User: The target is a SET domain-containing protein.

Target sequence: MSFVDCSKVDVLKTEKKGMGAFANQAIQKDTLIEKGVMRRILCEGNKNPYLFTWSENRDVWAFASGCATFYNTSIQPNCKVVRDFENDIFEIYALSDIQKGEELTHKYKSLEWRECFKELHNEIQ

Starting minibinder: MLEQLKKRAREIYEEYKDSSMEEVIYQLFVVEFKKNAHKLNDEESLELLDVIFDLLIKYVERNQ

Structure prediction before any mutation:
Amino acid sequence: MSFVDCSKVDVLKTEKKGMGAFANQAIQKDTLIEKGVMRRILCEGNKNPYLFTWSENRDVWAFASGCATFYNTSIQPNCKVVRDFENDIFEIYALSDIQKGEELTHKYKSLEWRECFKELHNEIQ
Amino acid sequence: MLEQLKKRAREIYEEYKDSSMEEVIYQLFVVEFKKNAHKLNDEESLELLDVIFDLLIKYVERNQ
Repeated sequence: MSFVDCSKVDVLKTEKKGMGAFANQAIQKDTLIEKGVMRRILCEGNKNPYLFTWSENRDVWAFASGCATFYNTSIQPNCKVVRDFENDIFEIYALSDIQKGEELTHKYKSLEWRECFKELHNEIQ
Repeated sequence: MLEQLKKRAREIYEEYKDSSMEEVIYQLFVVEFKKNAHKLNDEESLELLDVIFDLLIKYVERNQ
């Protein structure tokens, strides 16, 4: 059993939005796309778009392994992030059937309130 | 194999420590870890990731 697997995801540069995460194969709805681990960090995450909130209280921040940082946000995402705060793991599942080459997106948990995302949030509304 | 990848991760940090956080994260997780993950078992992967996480924390502390 692998604790970390990001083999289905490619990270590619885009001309308009910086980097993004893309499926490198077809992925069936409700299947695991990526699994990884988190490292908690003591810093102010509100200004750092590359950190995840890692508690229900939004008072813990963490780096995610693999490709997770590069998934862009969408209000109609095709991925769901499942967080296990006790074990510091994450899993990303497909919300729909995903074709090879399709961009992988999820809705950022902190999109509406974190300072570094205010412009992005206004843009995608 | 693992020790060589750890050494390379540290070299990548030194090369990119003045670059953007996006670039450092890309080089460490996508170029170094993801491309080499198939060469490692689970324990080795977690050990390399621990080094990579330590380097990212060092990056944040240096640039914050």

Reply: All structures and outcomes here are computed predictions, so real binding may differ.

User: Would you keep the binder's Phe53Ile variant or drop it?

Reply: Drop it; predicted binding suffers. Phe53, on binder helix 3, rests against target Val37, Met38, Arg39, Phe63, Ala64 and Ser65. Isoleucine reaches only Arg39 and Phe63, probably because it cannot fill the ring's space.

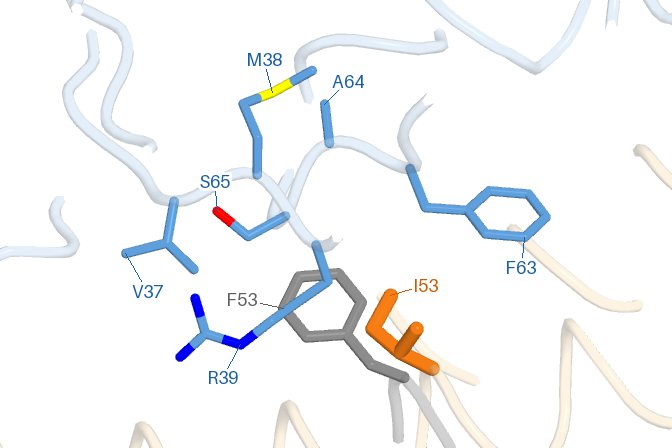
Phe53Ile beside target Val37, Arg39 and Phe63, with the old side chain gray, the new one orange and target residues blue. Dashes in these pictures mark polar contacts in a single prediction; the text counts only contacts that most of the models share.

User: Hypothetically, would Leu46Phe make binding worse or better?

Reply: Neither, by prediction. Leu46 on helix 3 touches target Val37, while phenylalanine finds no steady partner, suggesting that this contact is dispensable.

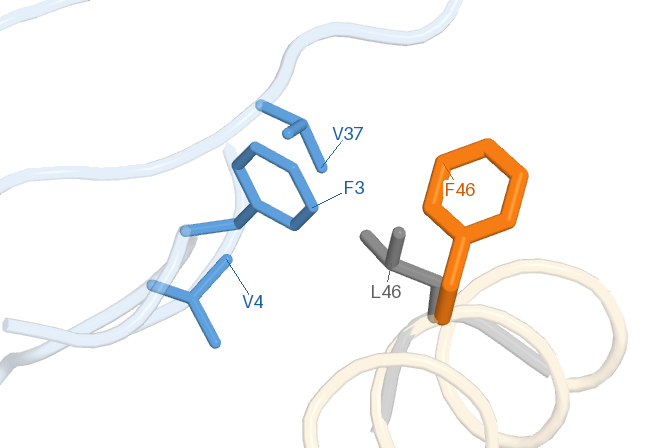
Leu46Phe near target Phe3, Val4 and Val37.

User: Does the Leu56Lys variant hold on more tightly?

Reply: Seemingly not; its modelled grip stays similar. Lysine keeps helix 3 against target Phe63 and adds a hydrogen bond to target Ala64's backbone. Binder Met21 loses its contacts, however, which may offset the gain.

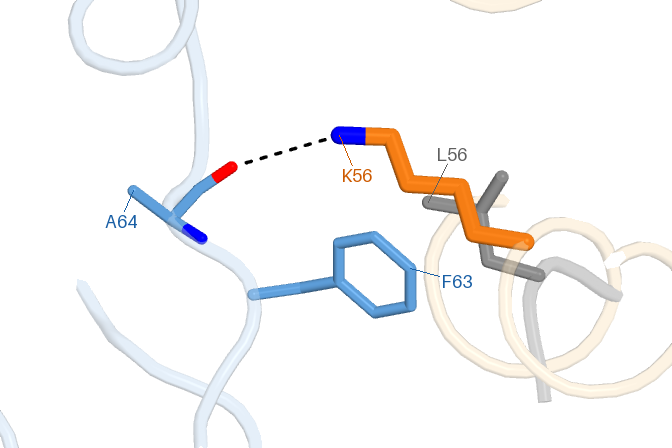
Leu56Lys with target Phe63 and Ala64.

User: Would you keep Val30Asn/Phe33Tyr/Asp50Glu/Phe53Tyr?

Reply: Drop it; binding is expected to weaken. Asn30 and Tyr53 gain hydrogen bonds to the target backbone, and Tyr33 still meets target Val4. But Glu50 loses the salt bridge to target Arg39, and position 53 gives up target Met38 and Ala64. The new bonds may not repay those losses.

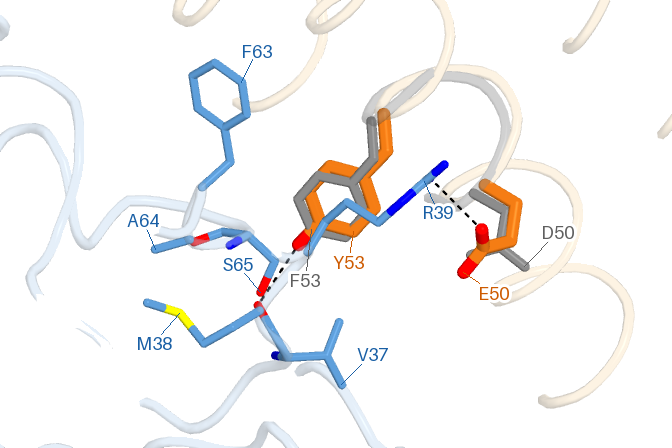
Phe53Tyr/Asp50Glu with target Val37, Arg39 and Ser65.

User: Would Asp42Val/Asp54Glu bind worse or better?

Reply: Neither, as computed. Position 42 trades target Ser2 for Phe3, a plausible partner for nonpolar valine. Glu54 preserves the negative charge and the salt bridge to target Arg39.

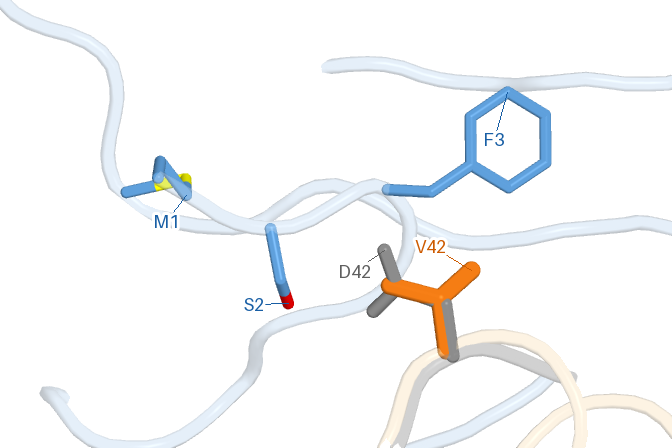
Asp42Val near target Met1, Ser2 and Phe3.

User: Does Tyr26Glu/Val60Ile grip more tightly?

Reply: Apparently not; the predicted hold is much the same. Tyr26 on helix 2 lies against target Val11, Met19 and Phe70, whereas glutamate only grazes the last two. Ile60 keeps target Phe63 and exchanges Ile41 for Cys43. The swaps may be harmless or may cancel out.

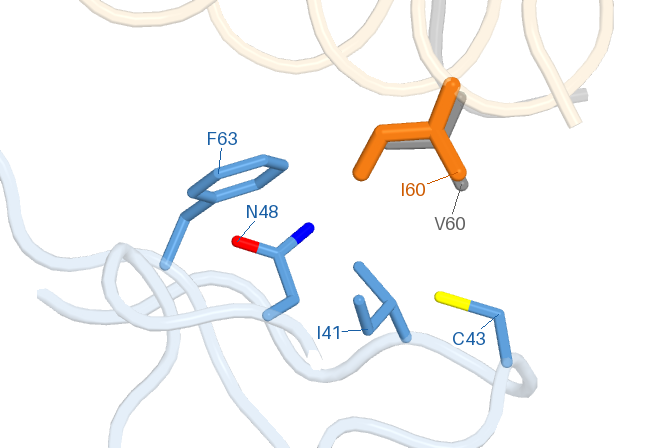
Val60Ile among target Ile41, Cys43 and Phe63.

User: Keep or drop Phe53Thr?

Reply: Drop it; computed binding suffers. Threonine hydrogen-bonds to target Arg39 but abandons the rest of the ring's patch, and binder Asp50 loses its salt bridge. A small polar group seems a poor substitute for broad packing.

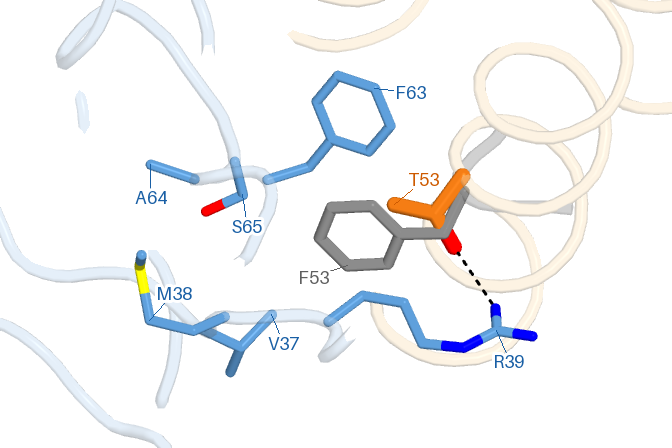
Phe53Thr with target Val37, Arg39 and Phe63.

User: Hypothetically, is Phe29Met/Asp42Glu worse or better?

Reply: Better, by prediction, so it replaces the starting design as the reference. Met29 on helix 2 keeps target Ser65 and Gly66 while releasing Ala64. Glu42 retains target Ser2 and also reaches Phe3, hydrogen-bonding to its backbone. Glutamate's extra length may help, though neither swap is tested alone.

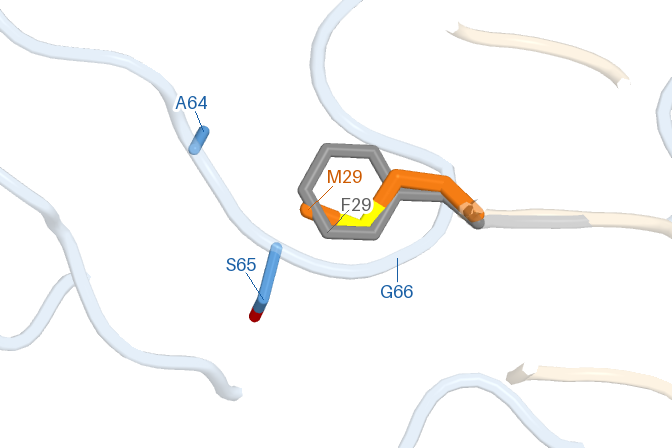
Phe29Met beside target Ala64, Ser65 and Gly66.

User: Does Met21Trp/Ile25Val/Leu46Val/Phe53Ile hold on more tightly?

Reply: Seemingly not; its modelled grip loosens greatly. Trp21 adds a hydrogen bond to target Asn48, and Val46 moves from target Val37 to Phe3. But Val25 keeps only target Phe70, losing Tyr50, Phe63 and Thr69, and Ile53 again covers less than phenylalanine. Shrinking these side chains probably loosens both helices' packing.

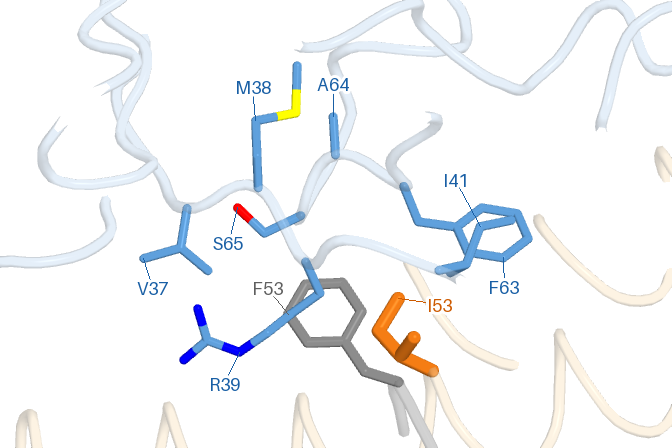
Phe53Ile with target Val37, Arg39, Ile41 and Phe63.

User: Would you keep the Glu22Ile/Glu42Asp/Leu49Gln/Asp54Ser variant?

Reply: Drop it; predicted binding declines. Ile22 cannot make glutamate's hydrogen bond to the backbone of target Met19. Asp42 lets go of target Phe3, Gln49 leaves target Val4, and Ser54 lacks the charge to pair with target Arg39. Any of these could contribute.

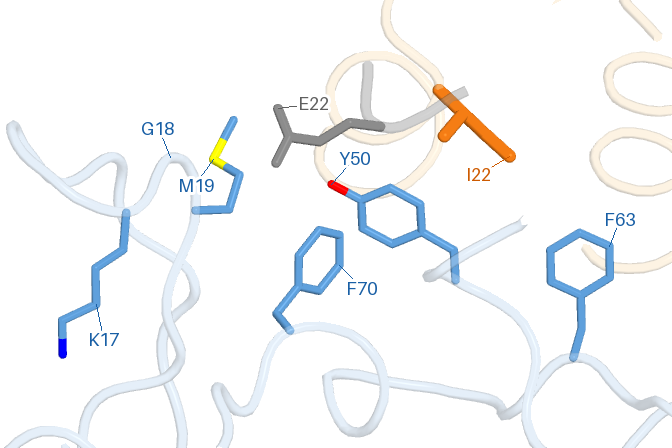
Glu22Ile near target Met19, Tyr50 and Phe63.

User: Would Met21Asp/Glu42Asp/Ile57Glu/Arg62Ser make binding worse or better?

Reply: Worse, as modelled. Asp21 loses methionine's contacts with target Asn48 and Tyr50, perhaps being too short and polar, and Asp42 again loses target Phe3. Glu57 does gain a salt bridge to target Arg39, while position 62 stays off the interface.

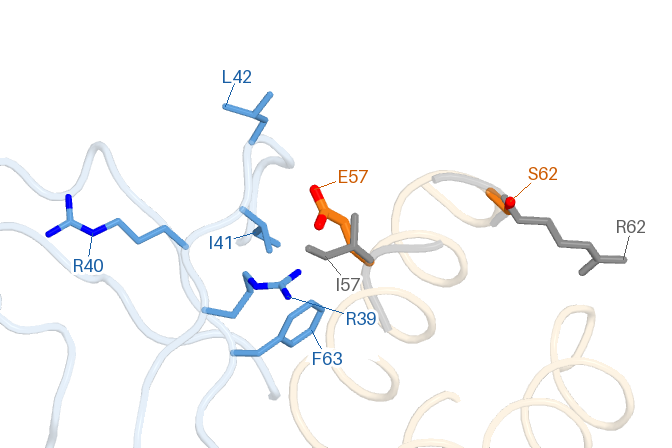
Ile57Glu/Arg62Ser with target Arg39, Ile41 and Phe63.

User: Does Met1Pro/Met21Leu/Ser45Val/Glu61Lys take a firmer hold?

Reply: Seemingly yes; predicted binding improves, making this the reference. Leu21 keeps target Tyr50 and trades Asn48 for Phe63, while Val45 meets target Val4 where serine had no stable contact. Added hydrophobic packing is a plausible cause. Binder positions 1 and 61 have no steady partner before or after, but indirect effects remain possible.

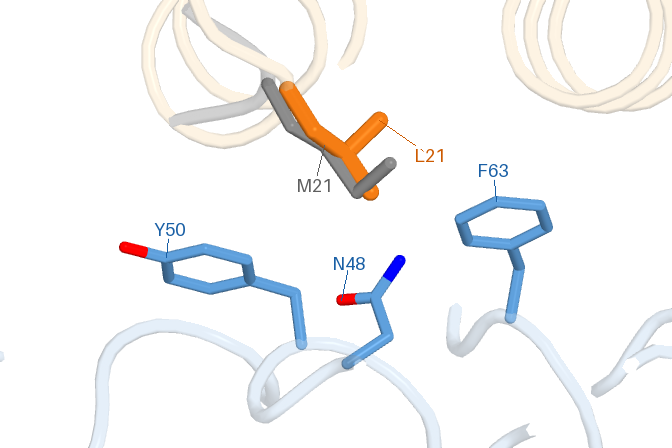
Met21Leu beside target Asn48, Tyr50 and Phe63.

User: Keep or drop Met29Leu/Lys34Ser/Asp54Tyr/Ile57Met?

Reply: Drop it; expected binding suffers. Lys34 on helix 2 lies along target Cys6 and Cys67, bonds to Val9's backbone and pairs with Asp10, all of which serine largely forfeits. Tyr54 loses the bridge to target Arg39, Met57 shifts from that arginine to target Phe63, and Leu29 leaves target Gly66. The missing charge pairs may matter.

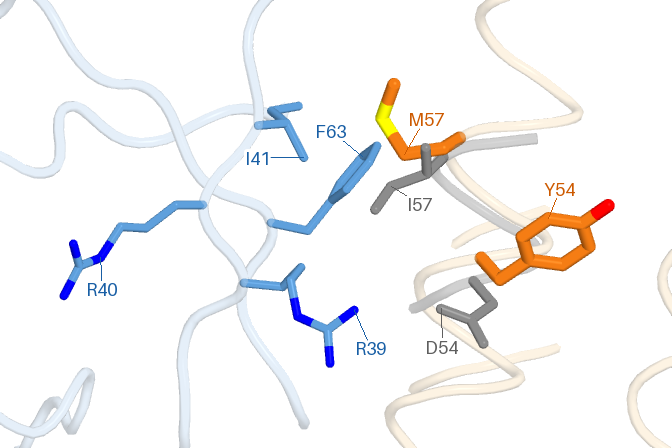
Ile57Met/Asp54Tyr with target Arg39, Ile41 and Phe63.

User: Hypothetically, would Glu22Leu/Phe53Asp bind worse or better?

Reply: Far worse, by prediction. Leu22 keeps its neighbours and adds target Phe70. Asp53 forms a salt bridge with target Arg39 but loses the ring's other partners. A charge probably fits badly on a patch that includes nonpolar target Val37 and Phe63.

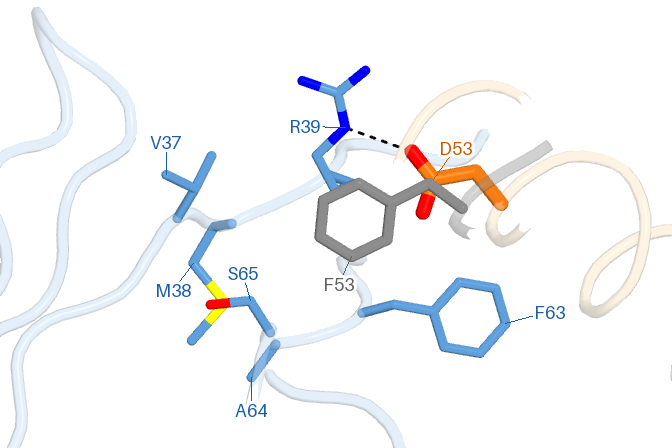
Phe53Asp with target Val37, Arg39 and Phe63.

User: Does the Phe33Trp variant hold on more tightly?

Reply: Seemingly not; its computed grip stays similar. The larger ring on helix 2 keeps target Val4 and adds Gly66. Meanwhile binder Val45 and Leu49 lose that valine and Lys34 loses its salt bridge, so gains and losses may balance.

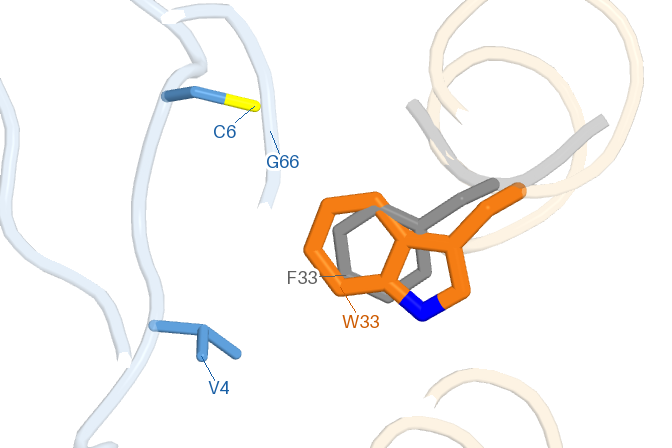
Phe33Trp near target Val4, Cys6 and Gly66.

User: Would you keep Val30Tyr/Phe33Asp/Glu42Leu/Leu46Met?

Reply: Drop it; predicted binding falls sharply. Tyr30 loses valine's place against target Val11 and Phe70, Asp33 loses target Val4, and binder Lys34 comes off target Cys6 and Cys67. Leu42 and Met46 touch target Phe3 and Val37 respectively, so the damage more likely lies in helix 2.

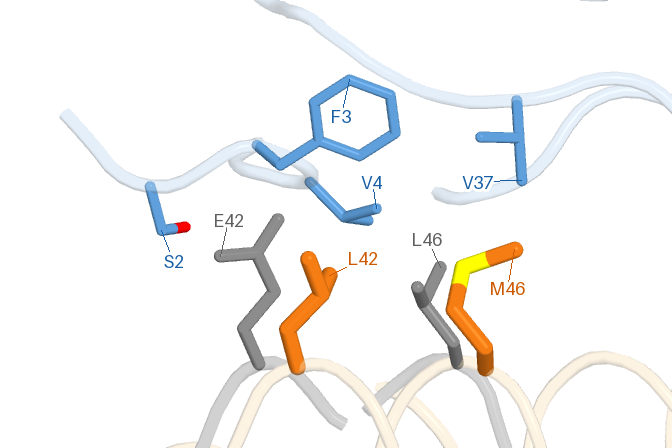
Glu42Leu/Leu46Met with target Ser2, Phe3, Val4 and Val37.

User: Would Glu32Asn make binding worse or better?

Reply: Better, as computed, and it becomes the reference. This helix 2 swap removes a negative charge, but neither side chain steadily touches the target, so the contacts don't explain the gain.

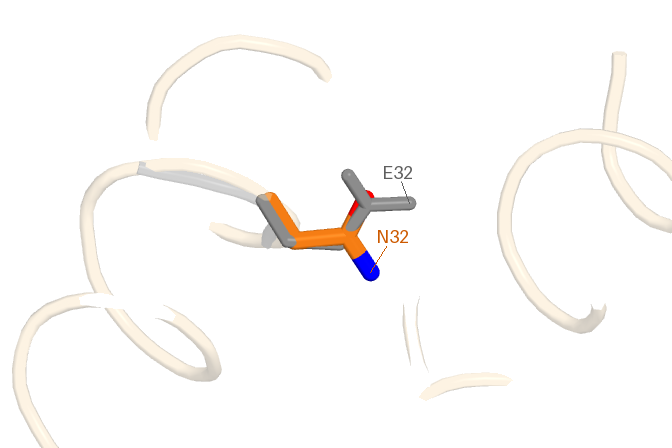
Glu32Asn, with no target residue near enough to draw.

User: Does Met29Phe/Phe33Tyr/Phe53Tyr/Val60Asp grip more tightly?

Reply: Apparently not; the modelled hold is far looser. Phe29 keeps methionine's partners, but Tyr33 loses target Val4. Tyr53 again exchanges some packing for hydrogen bonds to the backbone of target Val37 and Ser65. Asp60 leaves target Cys43 and Phe63, a nonpolar surface unlikely to suit a charge. These losses may add up.

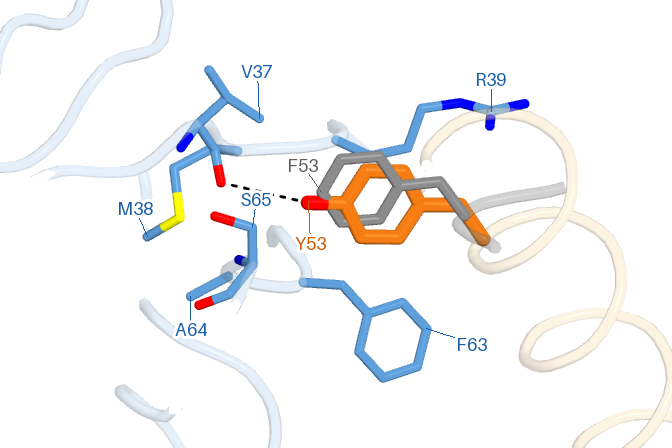
Phe53Tyr with target Val37, Phe63 and Ser65.

User: Keep or drop the Tyr26Trp/Glu42Asp variant?

Reply: Drop it; predicted binding suffers. Trp26 keeps target Val11 and Met19 but loses Phe70. The shorter Asp42 retains target Ser2 while losing Phe3 and its backbone hydrogen bond. Either swap could be responsible.

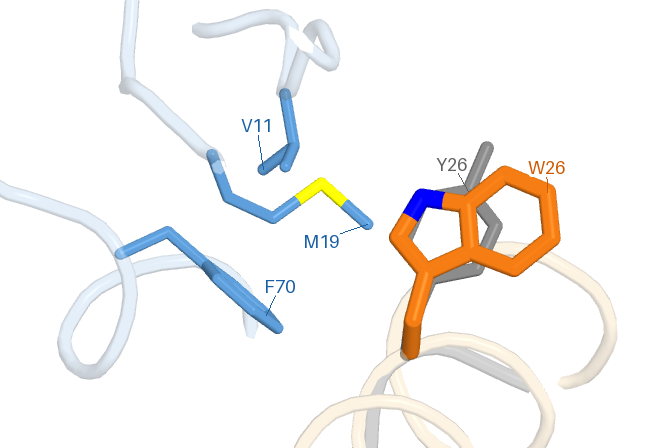
Tyr26Trp beside target Val11, Met19 and Phe70.

User: Which design comes out best overall?

Reply: The reference carrying Met1Pro/Met21Leu/Phe29Met/Glu32Asn/Asp42Glu/Ser45Val/Glu61Lys. It is predicted to bind far better than the start, with a confidently modelled interface.

Final sequence: PLEQLKKRAREIYEEYKDSSLEEVIYQLMVVNFKKNAHKLNEEEVLELLDVIFDLLIKYVKRNQ

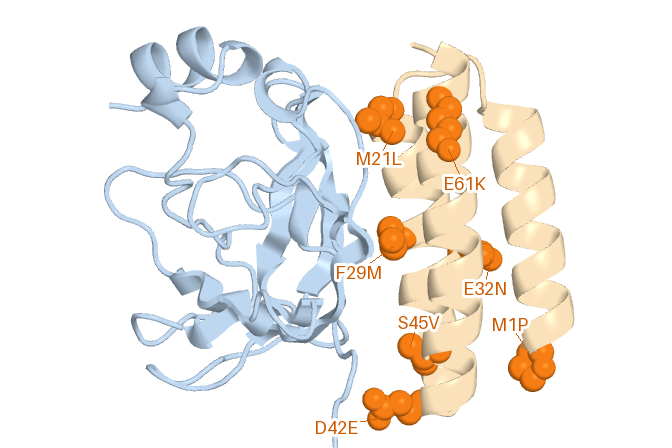
The final complex, with the target pale blue, the binder pale orange and side chains that differ from the start as orange spheres.

User: What does this target want from a binder?

Reply: The predictions favor broad hydrophobic packing from helices 2 and 3. The clearest case is Phe53, spanning target Val37 to Arg39 and Phe63 to Ser65. Isoleucine and threonine each do worse there alone, and every combination replacing it also loses ground.

On helix 2, the favored design sets Leu21 and Ile25 against target Tyr50 and Phe63, Tyr26 and Val30 against target Val11 and Phe70, and Met29 against target Ser65 and Gly66. An aromatic ring at 33 joins Val45 and Leu49 around target Val4, while Ile57 and Val60 extend helix 3's nonpolar face.

The predictions also favor well-placed polar links: Lys34 to target Asp10, acidic residues at 50 and 54 to target Arg39, and Glu42 to the backbone of target Phe3. They argue against shrinking the packing residues, trading their coverage for a hydrogen bond, or putting aspartate at binder positions 21, 33, 53 or 60. Binder positions 46 and 56 appear more forgiving. Apart from Phe53, most of these preferences rest on combined swaps and remain tentative.